# Mutating a nanobody against a cupin domain protein

A proline stands out on a loop of the target, a cupin domain-containing protein from Terriglobus, and the starting nanobody gathers side chains from its CDR1 and CDR2 binding loops around that ring. All structures and outcomes here are computed predictions, untested by experiment.

Target sequence: MFGEPVELVLTSDKTNGMFSIGRQTCKPGSGTPPHVHQHEDEVFSVVTGHFEIFNGESWTEIPKNGIIFAPRGGVHCFRNCGDTDGTIQFICSGDRFDIFLEGLSRYVLPQDVQAIVDYSATYGITYPTLPPPSA

Starting nanobody: QVQLQESGGGLVQAGGSLRLSCVASGRDLSDWIMVWFRQAPGKERKFVAAIKGGKTFYAESVKGRFTISRDNAKNTVHLQMNSLKPEDTAVYYCHSFKLGEPYGYWGKGTQVTVSS

In silico complex, binder last:
Amino acid sequence: MFGEPVELVLTSDKTNGMFSIGRQTCKPGSGTPPHVHQHEDEVFSVVTGHFEIFNGESWTEIPKNGIIFAPRGGVHCFRNCGDTDGTIQFICSGDRFDIFLEGLSRYVLPQDVQAIVDYSATYGITYPTLPPPSA
Amino acid sequence: QVQLQESGGGLVQAGGSLRLSCVASGRDLSDWIMVWFRQAPGKERKFVAAIKGGKTFYAESVKGRFTISRDNAKNTVHLQMNSLKPEDTAVYYCHSFKLGEPYGYWGKGTQVTVSS
Repeated sequence: MFGEPVELVLTSDKTNGMFSIGRQTCKPGSGTPPHVHQHEDEVFSVVTGHFEIFNGESWTEIPKNGIIFAPRGGVHCFRNCGDTDGTIQFICSGDRFDIFLEGLSRYVLPQDVQAIVDYSATYGITYPTLPPPSA
Repeated sequence: QVQLQESGGGLVQAGGSLRLSCVASGRDLSDWIMVWFRQAPGKERKFVAAIKGGKTFYAESVKGRFTISRDNAKNTVHLQMNSLKPEDTAVYYCHSFKLGEPYGYWGKGTQVTVSS
């Protein structure tokens, strides 16, 4: 996702459309842009390393052996706050986000920034810090 | 307080050249993605060029005419615009972001007008 490896651990077709599970491996300081889901709630946990979640106001590190919940409608992003490569796991509700991630993998930053924003909007996903979707 | 400030816009005849600059202050953005966008009147904002690390990227409409470069010592990105056409007339914006950072930054824009 955005040039870093994402693995679909469990696809939504195997959970009766209820949720999917993915993992992303990030270099230190790397993560996602801030974004908003219209249709997904997310649960984050750490596979390896240290990760923190931005909630629109502040960062909170994901507790060891714990989770952070990110409900739809809120701004969030994650980053690797450790000094080595790390892997974060995300559980996303519904049957669309795993399909979204597969389609997203066709785009690269920075040249595809508008295409990423436009594609994401068709799945109800928006990015406060990137250009708005095309009309 | 982080600010991006564009400069170097103006009026130029077709076939002419301009050099735009985007100066960042308040934060070192040397490891960030820097993007030039442009917006013509009544049109959507469009990607022009970007620089990420040492790599450069261009919209097809400007390849071979525009060159993006970065001076990290001055926290500045440049857009050299050659062989300008009336279709290049727009407000040019610089934008910067980095994955894992909660904020991106926009400049206020600089007007480029190319007369025939």

Residues are numbered sequentially along each chain, not by an antibody scheme. The proline is target Pro110. The nanobody's CDR3 loop reaches target Thr32, Phe54, Arg79 and Leu130, while its framework meets target Gln111, Val113 and Pro131. Each design is built from and compared with the best so far, called the reference.

## L99F

L99F, in CDR3, is predicted to weaken binding greatly. The leucine sits against target Phe2, Pro33 and Leu109, whereas the phenylalanine version cannot be placed on the target with confidence. A rigid aromatic ring may be too bulky here, and the starting nanobody remains the reference.

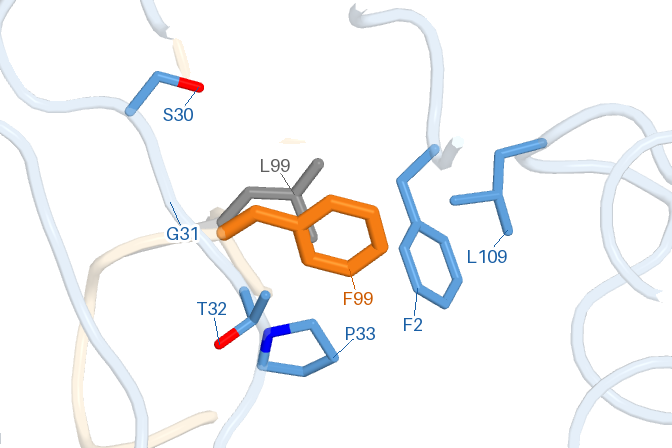
L99F beside target Phe2, Pro33 and Leu109, with the old side chain gray, the new one orange and target residues blue. Dashes in these pictures mark polar contacts in a single prediction; a bond that most other predictions lack is treated as absent in the text.

## G100P

With G100P in CDR3, the modelled interaction gets weaker, so glycine stays. Its backbone forms a hydrogen bond with the backbone of target Thr32. Proline touches target Ser30, Gly31, Trp59 and Arg79 but loses that bond, plausibly because it lacks an amide hydrogen and restricts the loop's shape.

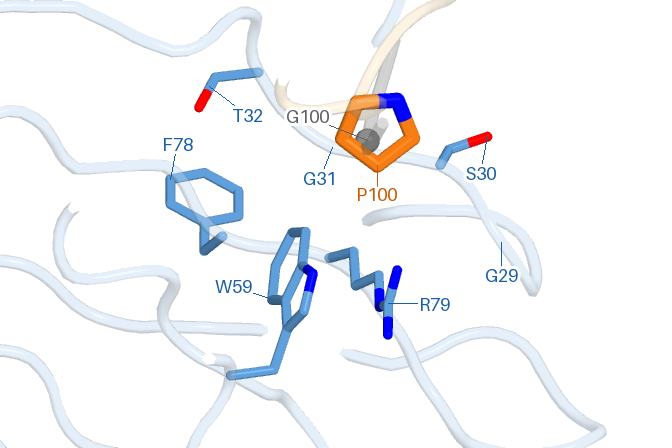
G100P among target Ser30, Gly31, Thr32, Trp59 and Arg79.

## H95D and F97M

The CDR3 pair H95D and F97M is predicted to be harmful and is dropped. Binder His95 hydrogen-bonds to the backbone of target Thr129, while the shorter aspartate only grazes target Pro131. Methionine keeps the phenylalanine's contact with target Leu130 but trades Leu109 for Val113. Either mutation could be responsible.

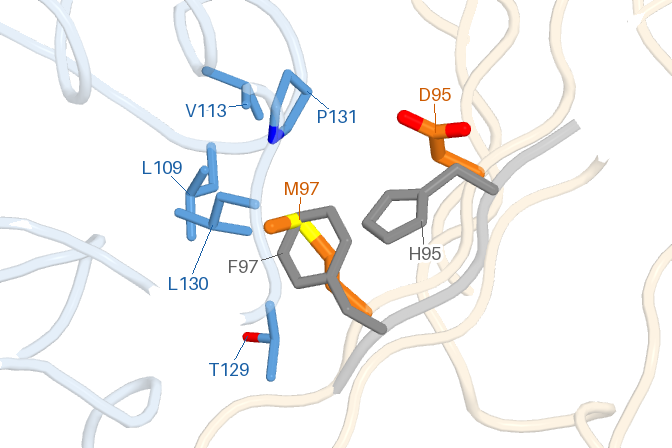
H95D and F97M with target Leu109, Val113, Thr129, Leu130 and Pro131.

## K52D and F57Y

Together, K52D and F57Y in CDR2 are predicted to strengthen binding, and this design becomes the reference. Tyrosine lies against target Pro110 and Gln111, as phenylalanine does. Aspartate gives up the lysine's contact with Pro110 and finds no stable partner, so the contacts do not explain the gain.

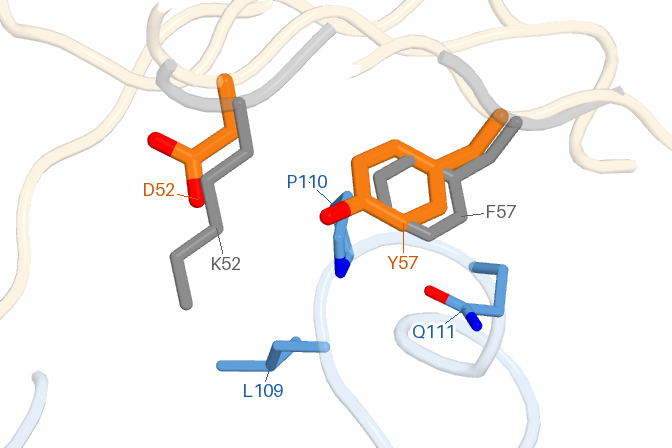
K52D and F57Y next to target Leu109, Pro110 and Gln111.

## G100H

Predicted binding weakens with G100H, which is not kept. In the reference, the glycine backbone hydrogen-bonds to target Thr32 and Arg79. Histidine instead lies along target Gly29, Ser30 and Gly31 and bonds to the Gly31 backbone. As with proline, new contacts apparently fail to repay the lost backbone pairing.

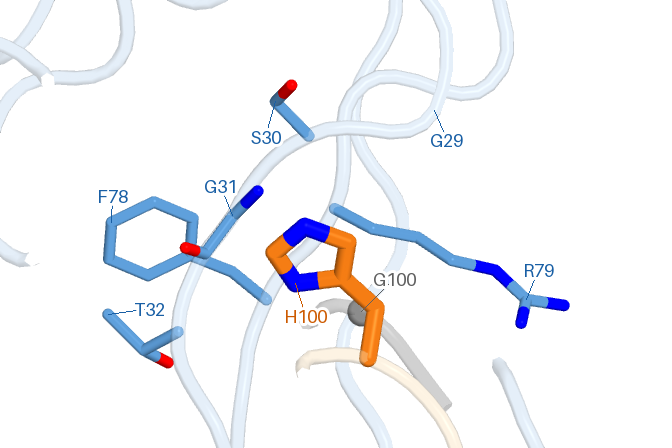
G100H near target Gly29, Ser30, Gly31, Thr32 and Arg79.

## Y57F

The reversion Y57F is predicted to be harmless, leaving binding about the same. Either ring covers target Pro110 and Gln111, so the hydroxyl seems dispensable. This points to K52D as the source of the earlier gain. The reference keeps Tyr57.

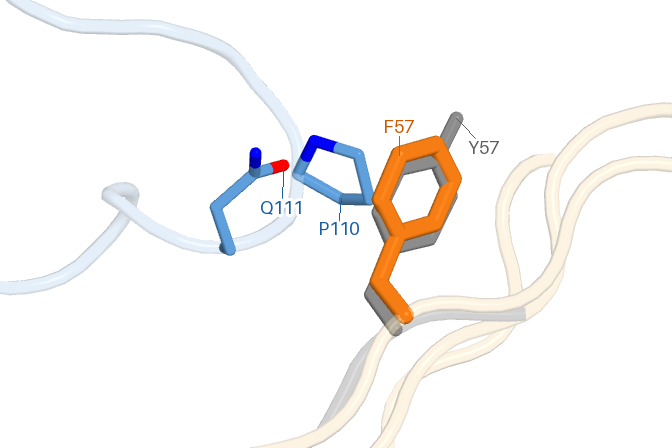
Y57F alongside target Pro110 and Gln111.

## G100A

G100A makes the modelled interaction stronger and joins the reference. Alanine preserves the backbone hydrogen bonds to target Thr32 and Arg79 while adding packing against Gly31 and Arg79. Unlike proline or histidine, it seems small enough to fill space without disturbing the backbone pairing.

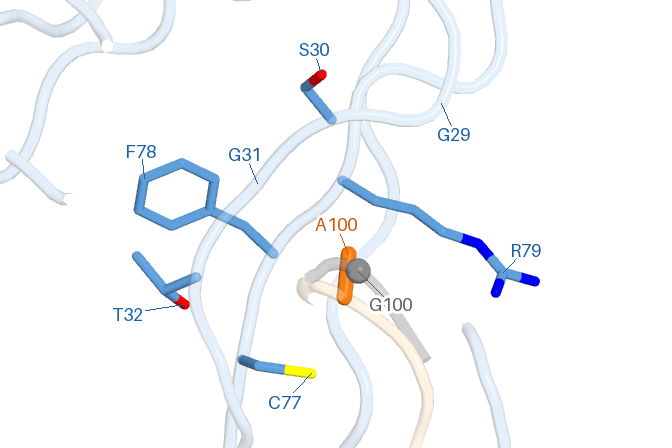
G100A with target Gly31, Thr32 and Arg79.

## I33Y and L99Y

Combining I33Y in CDR1 with L99Y is predicted to be very harmful, and neither is kept. Binder Tyr33 touches target Pro110, as isoleucine does. Binder Tyr99 holds on to target Leu109 but exchanges Pro33 for Phe2. The result fits a poor tolerance for aromatic rings at position 99, although I33Y may share the blame.

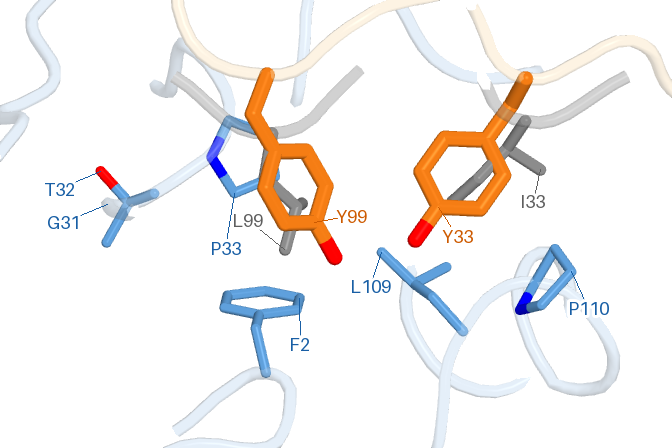
I33Y and L99Y amid target Phe2, Pro33, Leu109 and Pro110.

## D52N and F97G

The modelled interaction gets far weaker with D52N and F97G, so the reference stands. No reliable arrangement of the complex emerges. Binder Phe97 rests against target Leu109, Val113 and Leu130 in the reference, and glycine would leave that hydrophobic patch uncovered while loosening CDR3. That is a plausible cause, but the effect of D52N cannot be separated from it.

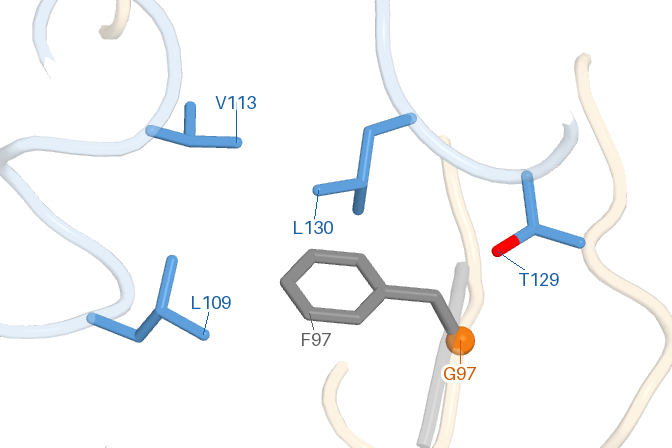
F97G facing target Leu109, Val113 and Leu130.

## L99I and A100G

L99I with A100G is predicted to weaken binding, and both are discarded. Isoleucine retains the leucine's contacts with target Pro33 and Leu109 and adds Gly31 and Thr32. Glycine still bonds to target Arg79 but loses the alanine's packing and its bond to Thr32. Undoing a helpful mutation could account for the decline, leaving isoleucine's own effect unclear.

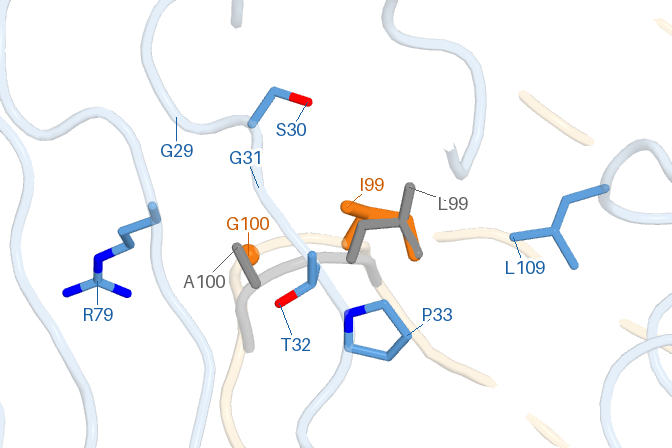
L99I and A100G beside target Gly31, Thr32, Pro33, Arg79 and Leu109.

## A100G and G104R

A large loss in predicted binding follows A100G and G104R, both in CDR3, and the reference is unchanged. Binder Gly104 only brushes target Thr129, and the mutant complex is too uncertain to read contacts from. Arginine may be too large for the spot, compounding the loss of alanine's packing against target Gly31 and Arg79.

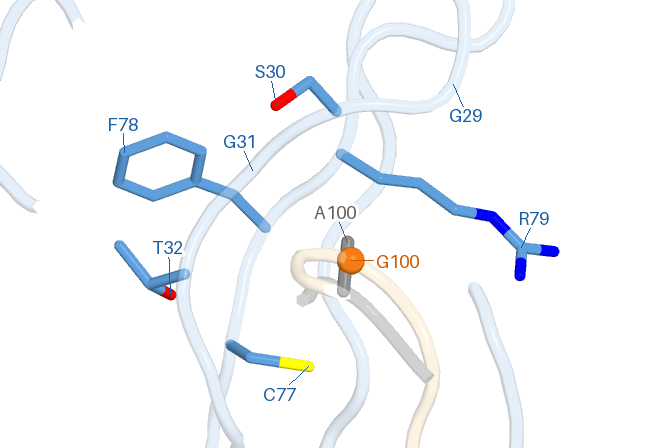
A100G near target Gly31, Thr32 and Arg79.

## D52L and G104S

Pairing D52L with G104S is predicted to weaken binding sharply, so neither carries forward. Serine gains packing against target Thr129 and a hydrogen bond to its backbone. Leucine, like aspartate, has no lasting contact with the target. These contacts leave the loss unexplained, and they show that a new hydrogen bond does not guarantee a better design.

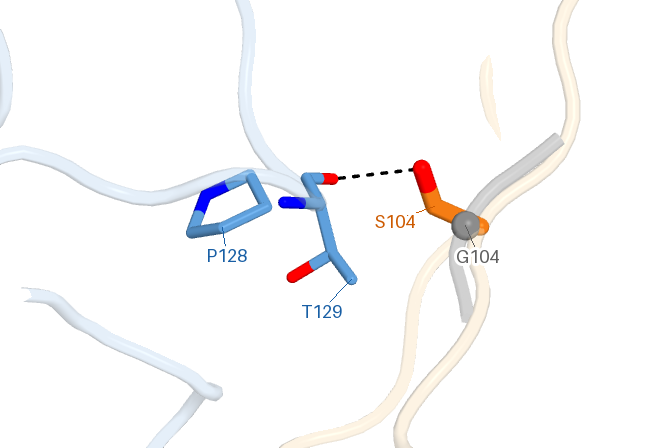
G104S next to target Pro128 and Thr129.

## D52A and Y57F

With D52A and Y57F, the modelled interaction weakens and the reference holds. Alanine gains a contact with target Pro110, and the ring at binder position 57 still covers Pro110 and Gln111. Since Y57F alone makes little difference, losing aspartate is the likelier cause, perhaps through its charge or its influence on CDR2's shape.

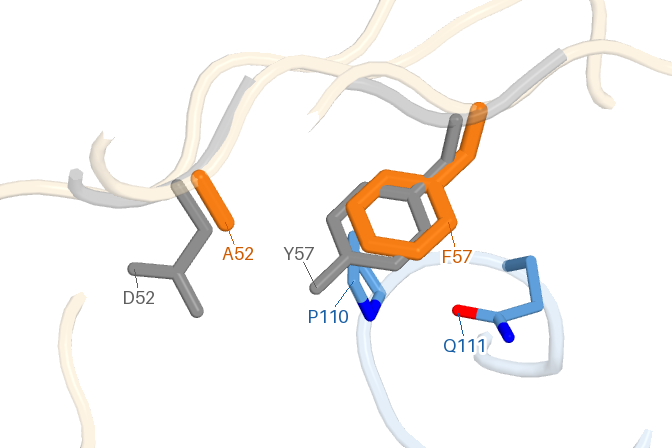
D52A and Y57F with target Pro110 and Gln111.

## L99V and G104A

L99V and G104A are predicted to be helpful together, and both enter the reference. Valine touches target Thr32 in place of Pro33 and Leu109, while alanine settles against target Thr129, which glycine scarcely reaches. Binder Asp52 now also meets target Pro110. Compact side chains may let CDR3 seat better, though neither mutation can be credited alone.

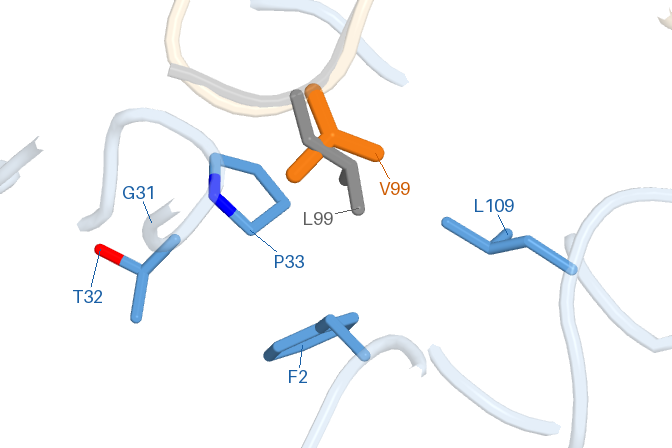
L99V among target Thr32, Pro33 and Leu109.

## P102Y

P102Y, in CDR3, makes the modelled interaction much weaker and is rejected. Proline nestles against target Phe54 and Trp59, whereas tyrosine touches only Phe54. Binder Glu44 also loses its hydrogen bond to the backbone of target Ala135. Proline probably both fits the aromatic surface and holds the loop's turn.

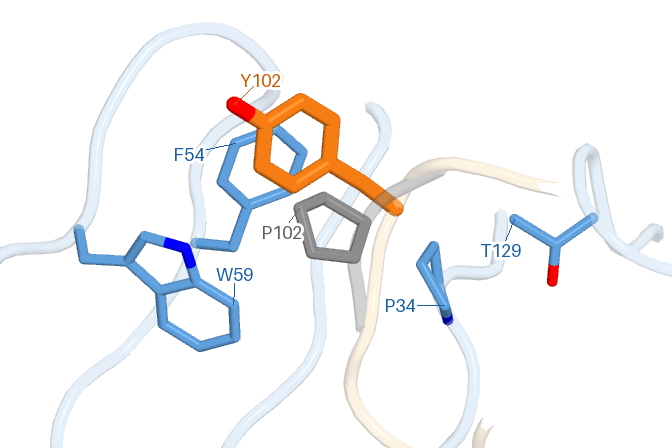
P102Y beside target Phe54 and Trp59.

## The final design

The best design carries K52D, F57Y, L99V, G100A and G104A. It is predicted to bind far more strongly than the starting nanobody, and its interface is modelled with confidence.

Final sequence: QVQLQESGGGLVQAGGSLRLSCVASGRDLSDWIMVWFRQAPGKERKFVAAIDGGKTYYAESVKGRFTISRDNAKNTVHLQMNSLKPEDTAVYYCHSFKVAEPYAYWGKGTQVTVSS

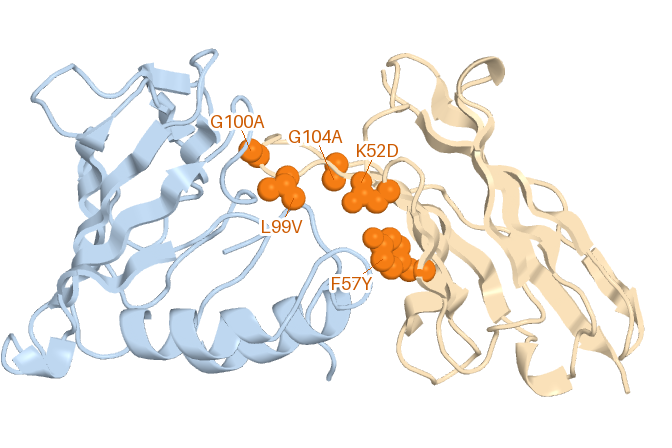
The whole final complex, with the target pale blue, the binder pale orange and side chains that differ from the start as orange spheres.

## What this target wants from a binder

The predictions favor a compact CDR3. Binder Ala100 pairs with the backbone of target Thr32, Pro102 meets target Phe54 and Trp59, and Val99 and Ala104 are favored as a pair. The predictions also support keeping binder His95, bonded to target Thr129, and aromatic Phe97, over target Leu109 and Leu130. Binder Glu101 forms a salt bridge with target Arg79, although no mutation tests it.

Around target Pro110 and Gln111, the favored binder has aspartate at position 52 and either tyrosine or phenylalanine at 57, with Ile33 and Ala50 alongside. Its framework residues Phe37, Glu44, Phe47 and Trp106 complete the interface unchanged.

The predictions disfavor aromatic rings at binder positions 99 and 102, and proline or histidine at 100. Glycine at 97 and serine or arginine at 104 also appear in much poorer designs, though only alongside other mutations.